The starting design is a nanobody (VHH) that sits against a largely helical face of its target, a type II toxin-antitoxin system RelE/ParE family toxin from Eggerthellaceae.

Target sequence: MGYTVNKSLRFECDYGDILAYLVDDLKSPRSALALINEMDRVIDFLETTPFANSVSTKPTLAKNEYREMTVKSYVVVYRVQESIVHLVRMFHQTQRYERFVMEWER

Starting nanobody: QWQLVESGGGLVQAGGSLRLSCTASGFTISTYRMGWYRQTAGNEREWVAFILPNGIKIYADSVKGRFTISRDNAKNTVYLQMNSLKPEDTAVYYCAAGTHKRRLTENGGDGYWGQGTPVTVSS

Predicted complex (target, then binder):
Amino acid sequence: MGYTVNKSLRFECDYGDILAYLVDDLKSPRSALALINEMDRVIDFLETTPFANSVSTKPTLAKNEYREMTVKSYVVVYRVQESIVHLVRMFHQTQRYERFVMEWER
Amino acid sequence: QWQLVESGGGLVQAGGSLRLSCTASGFTISTYRMGWYRQTAGNEREWVAFILPNGIKIYADSVKGRFTISRDNAKNTVYLQMNSLKPEDTAVYYCAAGTHKRRLTENGGDGYWGQGTPVTVSS
Repeated sequence: MGYTVNKSLRFECDYGDILAYLVDDLKSPRSALALINEMDRVIDFLETTPFANSVSTKPTLAKNEYREMTVKSYVVVYRVQESIVHLVRMFHQTQRYERFVMEWER
Repeated sequence: QWQLVESGGGLVQAGGSLRLSCTASGFTISTYRMGWYRQTAGNEREWVAFILPNGIKIYADSVKGRFTISRDNAKNTVYLQMNSLKPEDTAVYYCAAGTHKRRLTENGGDGYWGQGTPVTVSS
């Protein structure tokens, strides 16, 4: 039994902002393509084995059962509810995103 | 079930312009990564441009500034406007559609493909 991956509006915005930065600011279409290809692999992986990554070790994320998956230099934060994998946010790995979890619920 | 049909190819003088069209049937392009590739004899197929569902456009360095990808969701059609054409742009141009399961890679992939439209740029 597989899972359906659902992308939240906020995730789509995060992902789009990152891709636009790579293409427009860094002038690196190859980096953008590489990120797209790796994201495709990650989504396919999450459709079959969404629990292979443990719940986040960051306390505020763990409390809400968020899981993390590295995609190139970025982190995809997701949560599994029933047979749906919800992609919630995407951040650069150097961000301290866990400090603002309360703001994610707005 | 699904189909991609390219049109607009032909013979053009260097410095000229062509507009390629690719109309999809059997699926709605708005949720797909749509792209153009080209291939010359004896070489691997190379990507030219992609447009993502969120509207982001990505171009190969060899065509950036000269080519523009766009789409019209109401017509289920993606376009490639090719300006300032050079003899090295001579190739068969392919339209492709991809998802995370039917991936489009730098040199192709297992997405949905059109049959191609030849473009010849003469000097």

Every structure and outcome here is computed by a prediction model, and none was measured. Residues are numbered sequentially along each chain, not by an antibody scheme.

One part of the interface is hydrophobic. The binder's framework residue Trp47 rests on target Pro29 and Leu33, while in CDR2, Phe50 meets target Leu33, Leu52 meets Ile36, and Ile58 covers Val23 and Pro29. From CDR1, Arg33 lies against target Ile36 and forms a salt bridge with Asp40.

The other part is mostly acidic and faces CDR3. Binder His100 lies across target Asp40, Ile43, Asp44 and Glu47, hydrogen bonding to the last. Binder Lys101 forms salt bridges with Asp44 and Glu47. Binder Arg103 pairs with Asp44 and leans on Asp40 and the like-charged Arg41. Binder Glu106 pairs with target Arg30 and touches Leu33.

## Round 1: Lys101 to Asp

Mutating the binder's lysine 101 to aspartate is predicted to impair binding. The lysine offers a positive charge to target Asp44 and Glu47, whereas aspartate would probably repel them. The model cannot place this variant with confidence, and the starting design remains the current lead.

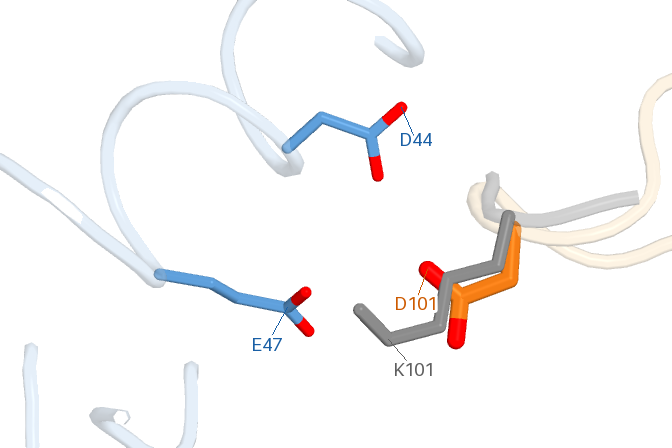
Lysine 101 (gray) to aspartate (orange), with target Asp44 and Glu47 in blue. Only one of the repeated predictions is pictured each time, with dashes for its possible hydrogen bonds; only those that persist from model to model count as bonds in the text.

## Round 2: Arg33 to Leu

Changing arginine 33 to leucine in CDR1 is disfavored by the calculation. Arginine both lies against target Ile36 and pairs with Asp40. Leucine could plausibly supply the nonpolar contact but not the salt bridge, and no reliable pose emerges. Arginine stays.

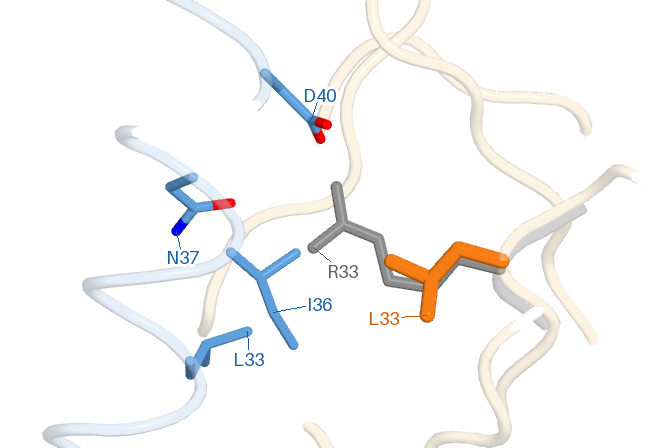
Arginine 33 to leucine, with target Leu33, Ile36, Asn37 and Asp40.

## Round 3: Thr99 to Asn

The CDR3 mutation of threonine 99 to asparagine comes out far ahead in the prediction. Either residue only grazes target Asp40, so local contacts do not explain the gain. Elsewhere, binder Ile56 now meets target Leu19, which may reflect a shift in how the nanobody settles. This variant becomes the current lead.

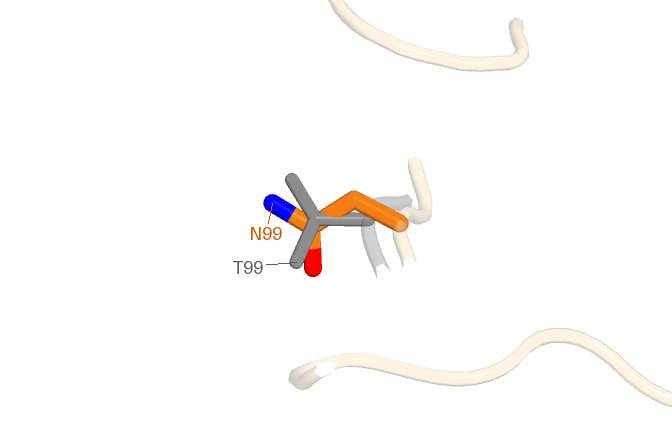
Threonine 99 to asparagine, with no target residue near enough to draw.

## Round 4: Lys101 to Leu

With Asn99 in place, mutating lysine 101 to leucine is predicted to impair binding severely. Leucine can form neither salt bridges nor side-chain hydrogen bonds with target Asp44 and Glu47, and the binder's placement becomes uncertain. A purely nonpolar group seems ill suited to this acidic patch, and lysine is retained.

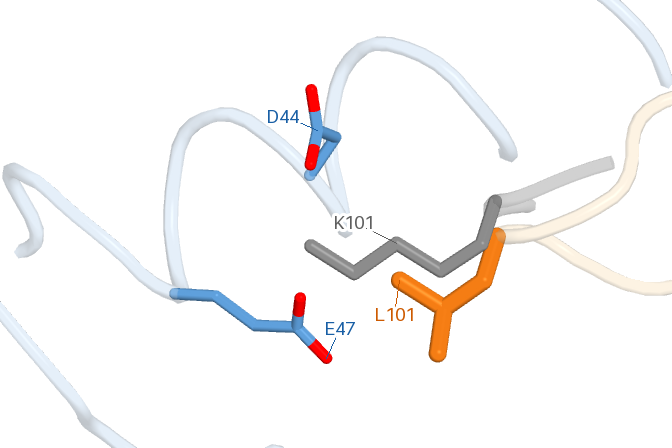
Lysine 101 to leucine, beside target Asp44 and Glu47.

## Round 5: Ile58 to Tyr

Changing isoleucine 58 to tyrosine in CDR2 is far inferior by the score. Isoleucine fits against target Val23 and Pro29, while the tyrosine variant yields no dependable complex. A long, rigid ring with a polar tip may be too much for a spot that accommodates a compact aliphatic side chain. The current lead stands.

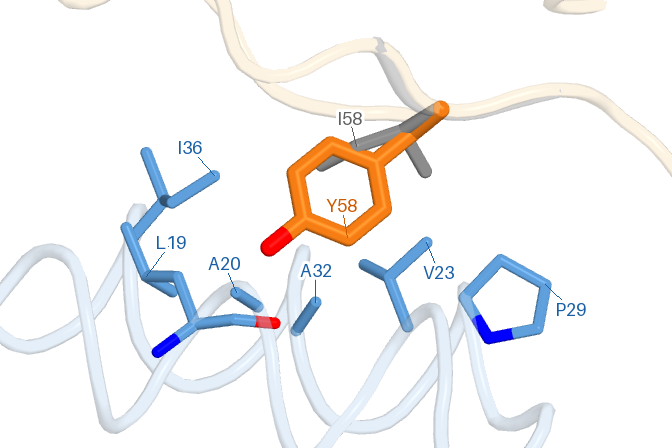
Isoleucine 58 to tyrosine, laid onto the earlier design's pose, with target residues including Val23, Pro29 and Ala32.

## Round 6: Arg33 to Phe

The calculation strongly disfavors mutating the binder's arginine 33 to phenylalanine. A ring might cover target Ile36, but it has no charge to offer Asp40, and the model settles on no convincing pose. Together with the leucine result, this suggests that hydrophobic bulk cannot stand in for the salt bridge. Arginine is kept.

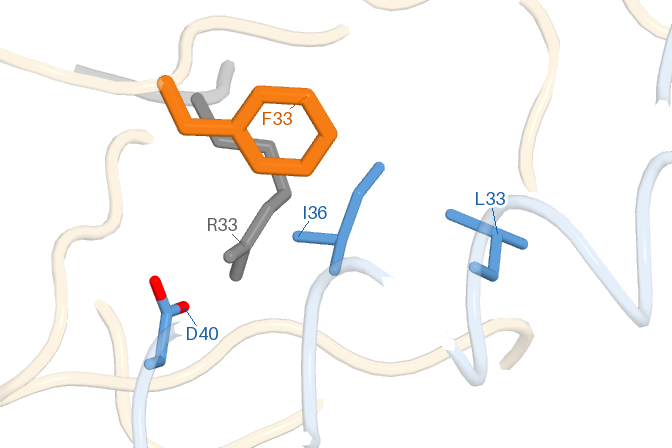
Arginine 33 to phenylalanine, with target Leu33, Ile36 and Asp40.

## Round 7: Glu106 to Asp

Shortening glutamate 106 to aspartate in CDR3 comes out behind in the prediction. Glutamate pairs with target Arg30 and touches Leu33, whereas aspartate holds no consistent contact with the target. The charge is unchanged, so the likely cause is reach, as aspartate is one methylene shorter. The mutation is dropped.

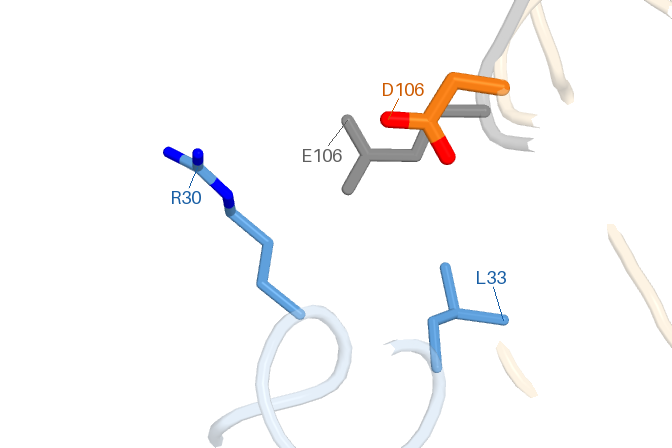
Glutamate 106 to aspartate, with target Arg30 and Leu33.

## Round 8: Arg103 to His

Mutating arginine 103 to histidine in CDR3 is predicted to impair binding greatly. Arginine lies against target Asp40 and Arg41 and forms a salt bridge with Asp44. Histidine, shorter and mostly neutral, merely brushes Asp40 and Arg41 and loses the bridge, which probably accounts for the drop. The current lead is unchanged.

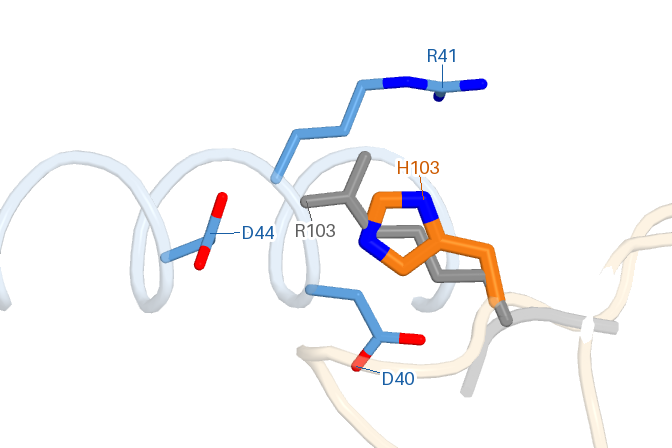
Arginine 103 to histidine, with target Asp40, Arg41 and Asp44.

## Round 9: Arg103 to Asn

Changing arginine 103 to asparagine falls far behind the current lead in the prediction. The small, neutral amide cannot reproduce the salt bridge to target Asp44, and the model is unsure where the binder sits. Both replacements point to a need for length and positive charge, even with target Arg41 nearby, and arginine stays.

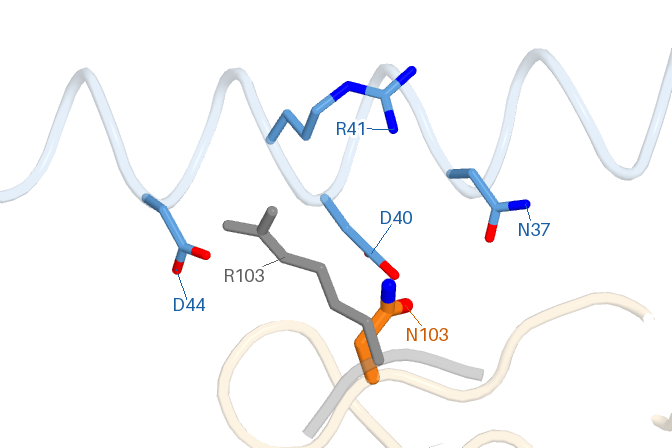
Arginine 103 to asparagine, with target Asn37, Asp40, Arg41 and Asp44.

## Round 10: Lys101 to Asp, with Asn99

Mutating lysine 101 to aspartate, this time in the lead carrying Asn99, is strongly disfavored by the calculation. The salt bridges give way to a negative charge close to target Asp44 and Glu47. Binder His100 also stops packing against those residues, suggesting that repulsion disturbs the neighboring part of the loop. Lysine remains.

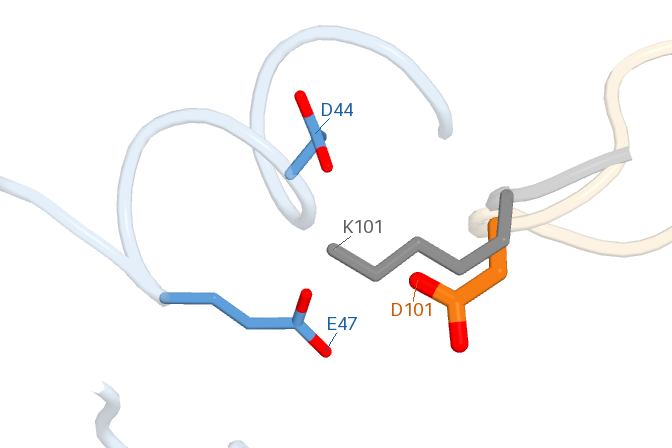
Lysine 101 to aspartate, next to target Asp44 and Glu47.

## Round 11: Lys57 to Leu

The CDR2 mutation of lysine 57 to leucine is predicted to improve binding. Both side chains make only glancing contact with target Val23, and the one change elsewhere is that binder Glu106 no longer rests on target Leu33. These contacts do not account for the improvement. Leu57 joins Asn99 in the current lead.

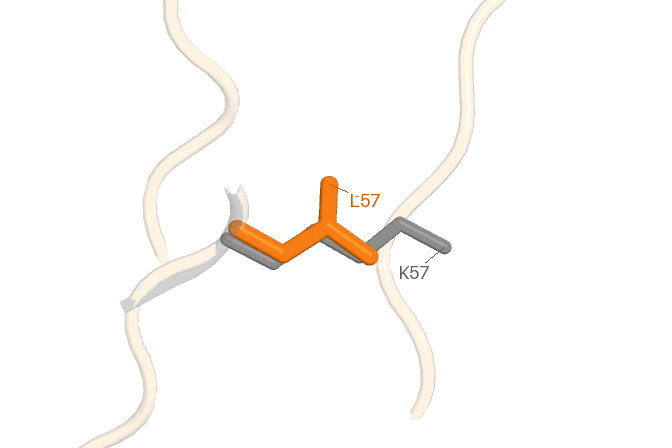
Lysine 57 to leucine, with no target residue close enough to show.

## Round 12: His100 to Lys

Changing histidine 100 to lysine in CDR3 is markedly inferior by the score. Histidine spreads over target Asp40, Ile43, Asp44 and Glu47 and hydrogen bonds to Glu47, while the lysine variant cannot be placed reliably. A positive charge looks attractive among these acids, but the ring's shape and bonding geometry appear to matter more. Histidine is retained.

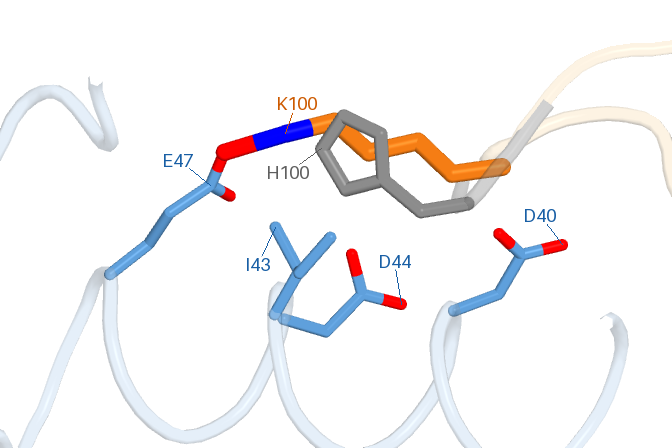
Histidine 100 to lysine, with target Asp40, Ile43, Asp44 and Glu47.

## Round 13: Leu104 to Gly

Mutating leucine 104 to glycine comes out far behind in the prediction. The leucine only skims target Asn37, so direct contact hardly explains why the variant lacks a trustworthy pose. Glycine frees the backbone and may loosen the CDR3 shape that presents the neighboring side chains. The mutation is not kept.

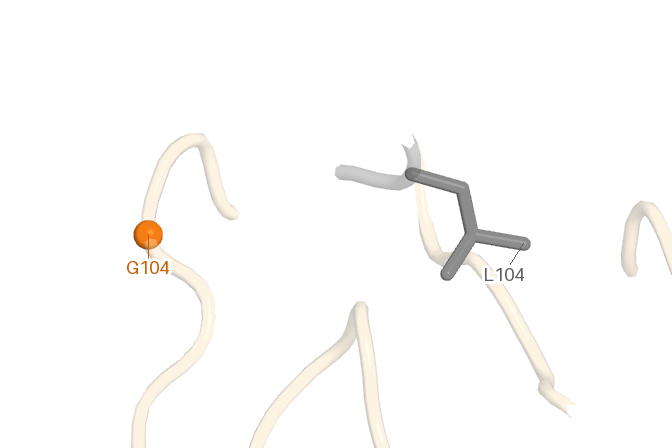
Leucine 104 to glycine, laid onto the earlier design's pose, with no target residue near enough to draw.

## Round 14: Asn99 to Thr

Returning asparagine 99 to threonine is disfavored by the calculation. Contact with target Asp40 is again marginal for both residues and offers no explanation. The result agrees in direction with round 3, so the preference for asparagine holds with binder Leu57 present. Asn99 stays.

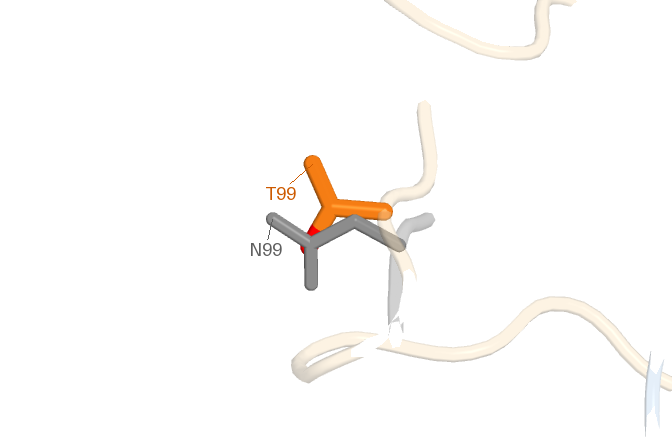
Asparagine 99 to threonine, with no target residue within drawing range.

## Round 15: Lys101 to His

Changing lysine 101 to histidine leaves predicted binding about the same. The salt bridges to target Asp44 and Glu47 are exchanged for a hydrogen bond to Glu47. Set beside aspartate and leucine, this suggests that the position needs a polar partner for the acids, though not necessarily a full positive charge. The current lead keeps lysine.

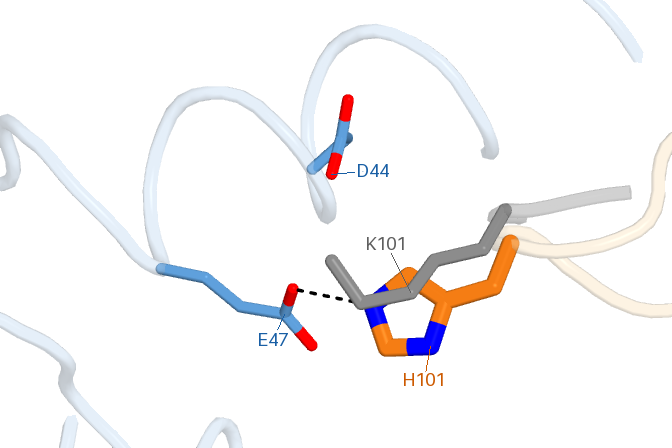
Lysine 101 to histidine, with target Asp44 and Glu47.

## Round 16: Ile56 to Leu

The CDR2 mutation of isoleucine 56 to leucine is superior by the score. In the current lead, isoleucine lies against target Gly16 and Leu19, whereas leucine meets Leu19 and Ala20. The two side chains differ only in branching, so a better fit to the helix is the likely reason. Leu56 is carried forward with Leu57 and Asn99.

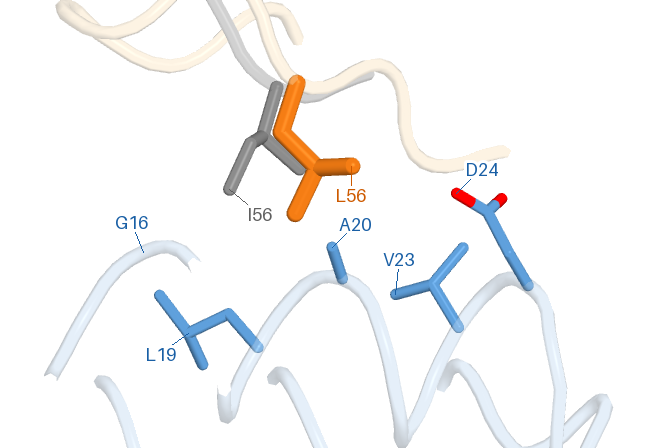
Isoleucine 56 to leucine, with target Gly16, Leu19, Ala20, Val23 and Asp24.

## Round 17: Phe50 to Tyr

Mutating phenylalanine 50 to tyrosine in CDR2 comes out about level in the prediction. Either ring rests on target Leu33, and the added hydroxyl finds no new partner on the target. The ring itself seems to supply the contact, and phenylalanine stays.

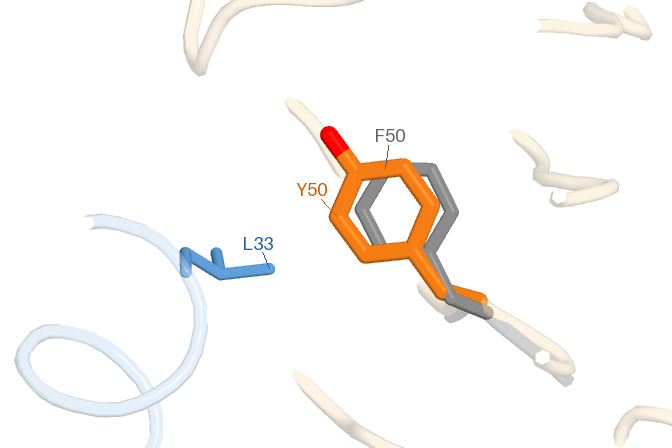
Phenylalanine 50 to tyrosine, against target Leu33.

## The final design

The best design overall is the lead from round 16, combining isoleucine 56 to leucine, lysine 57 to leucine and threonine 99 to asparagine. It comes out far ahead of the start in the prediction, and its interface is modelled with confidence.

Final sequence: QWQLVESGGGLVQAGGSLRLSCTASGFTISTYRMGWYRQTAGNEREWVAFILPNGLLIYADSVKGRFTISRDNAKNTVYLQMNSLKPEDTAVYYCAAGNHKRRLTENGGDGYWGQGTPVTVSS

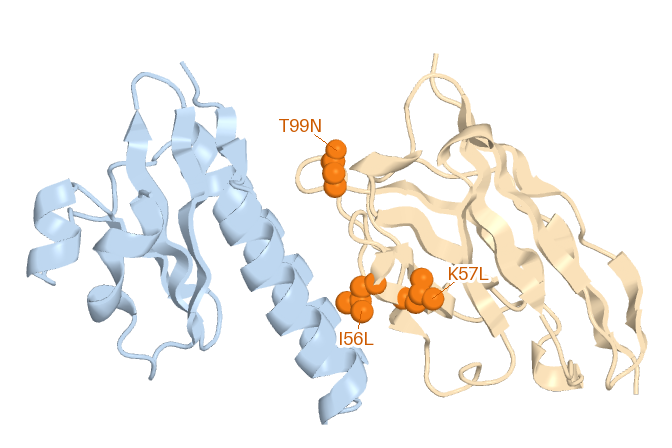
The whole final complex, with the target in pale blue, the binder in pale orange and the side chains that differ from the start as orange spheres.

## What the predictions favor

Against the target's acidic stretch of Asp40, Asp44 and Glu47, the predictions favor particular polar partners. These are arginine at binder positions 33 and 103 for reach and charge, histidine at 100, and lysine or histidine at 101. At binder position 106, glutamate is preferred to the shorter aspartate.

Against the hydrophobic surface of target Leu19, Ala20, Val23, Pro29, Leu33 and Ile36, they favor closely fitting side chains: leucine at binder position 56, isoleucine at 58, and phenylalanine or tyrosine at 50. Binder Trp47 and Leu52 also cover this surface but were not varied. Binder Leu57, Asn99 and Leu104 are preferred despite scant target contact, possibly because they influence loop shape.

The changes to avoid in the binder, by these predictions, are an acidic or purely nonpolar residue at 101, hydrophobic replacements at 33, shorter side chains at 103, tyrosine at 58 and glycine at 104. Lysine at 100 is also disfavored, a reminder that complementary charge appears to help only where the side chain also fits.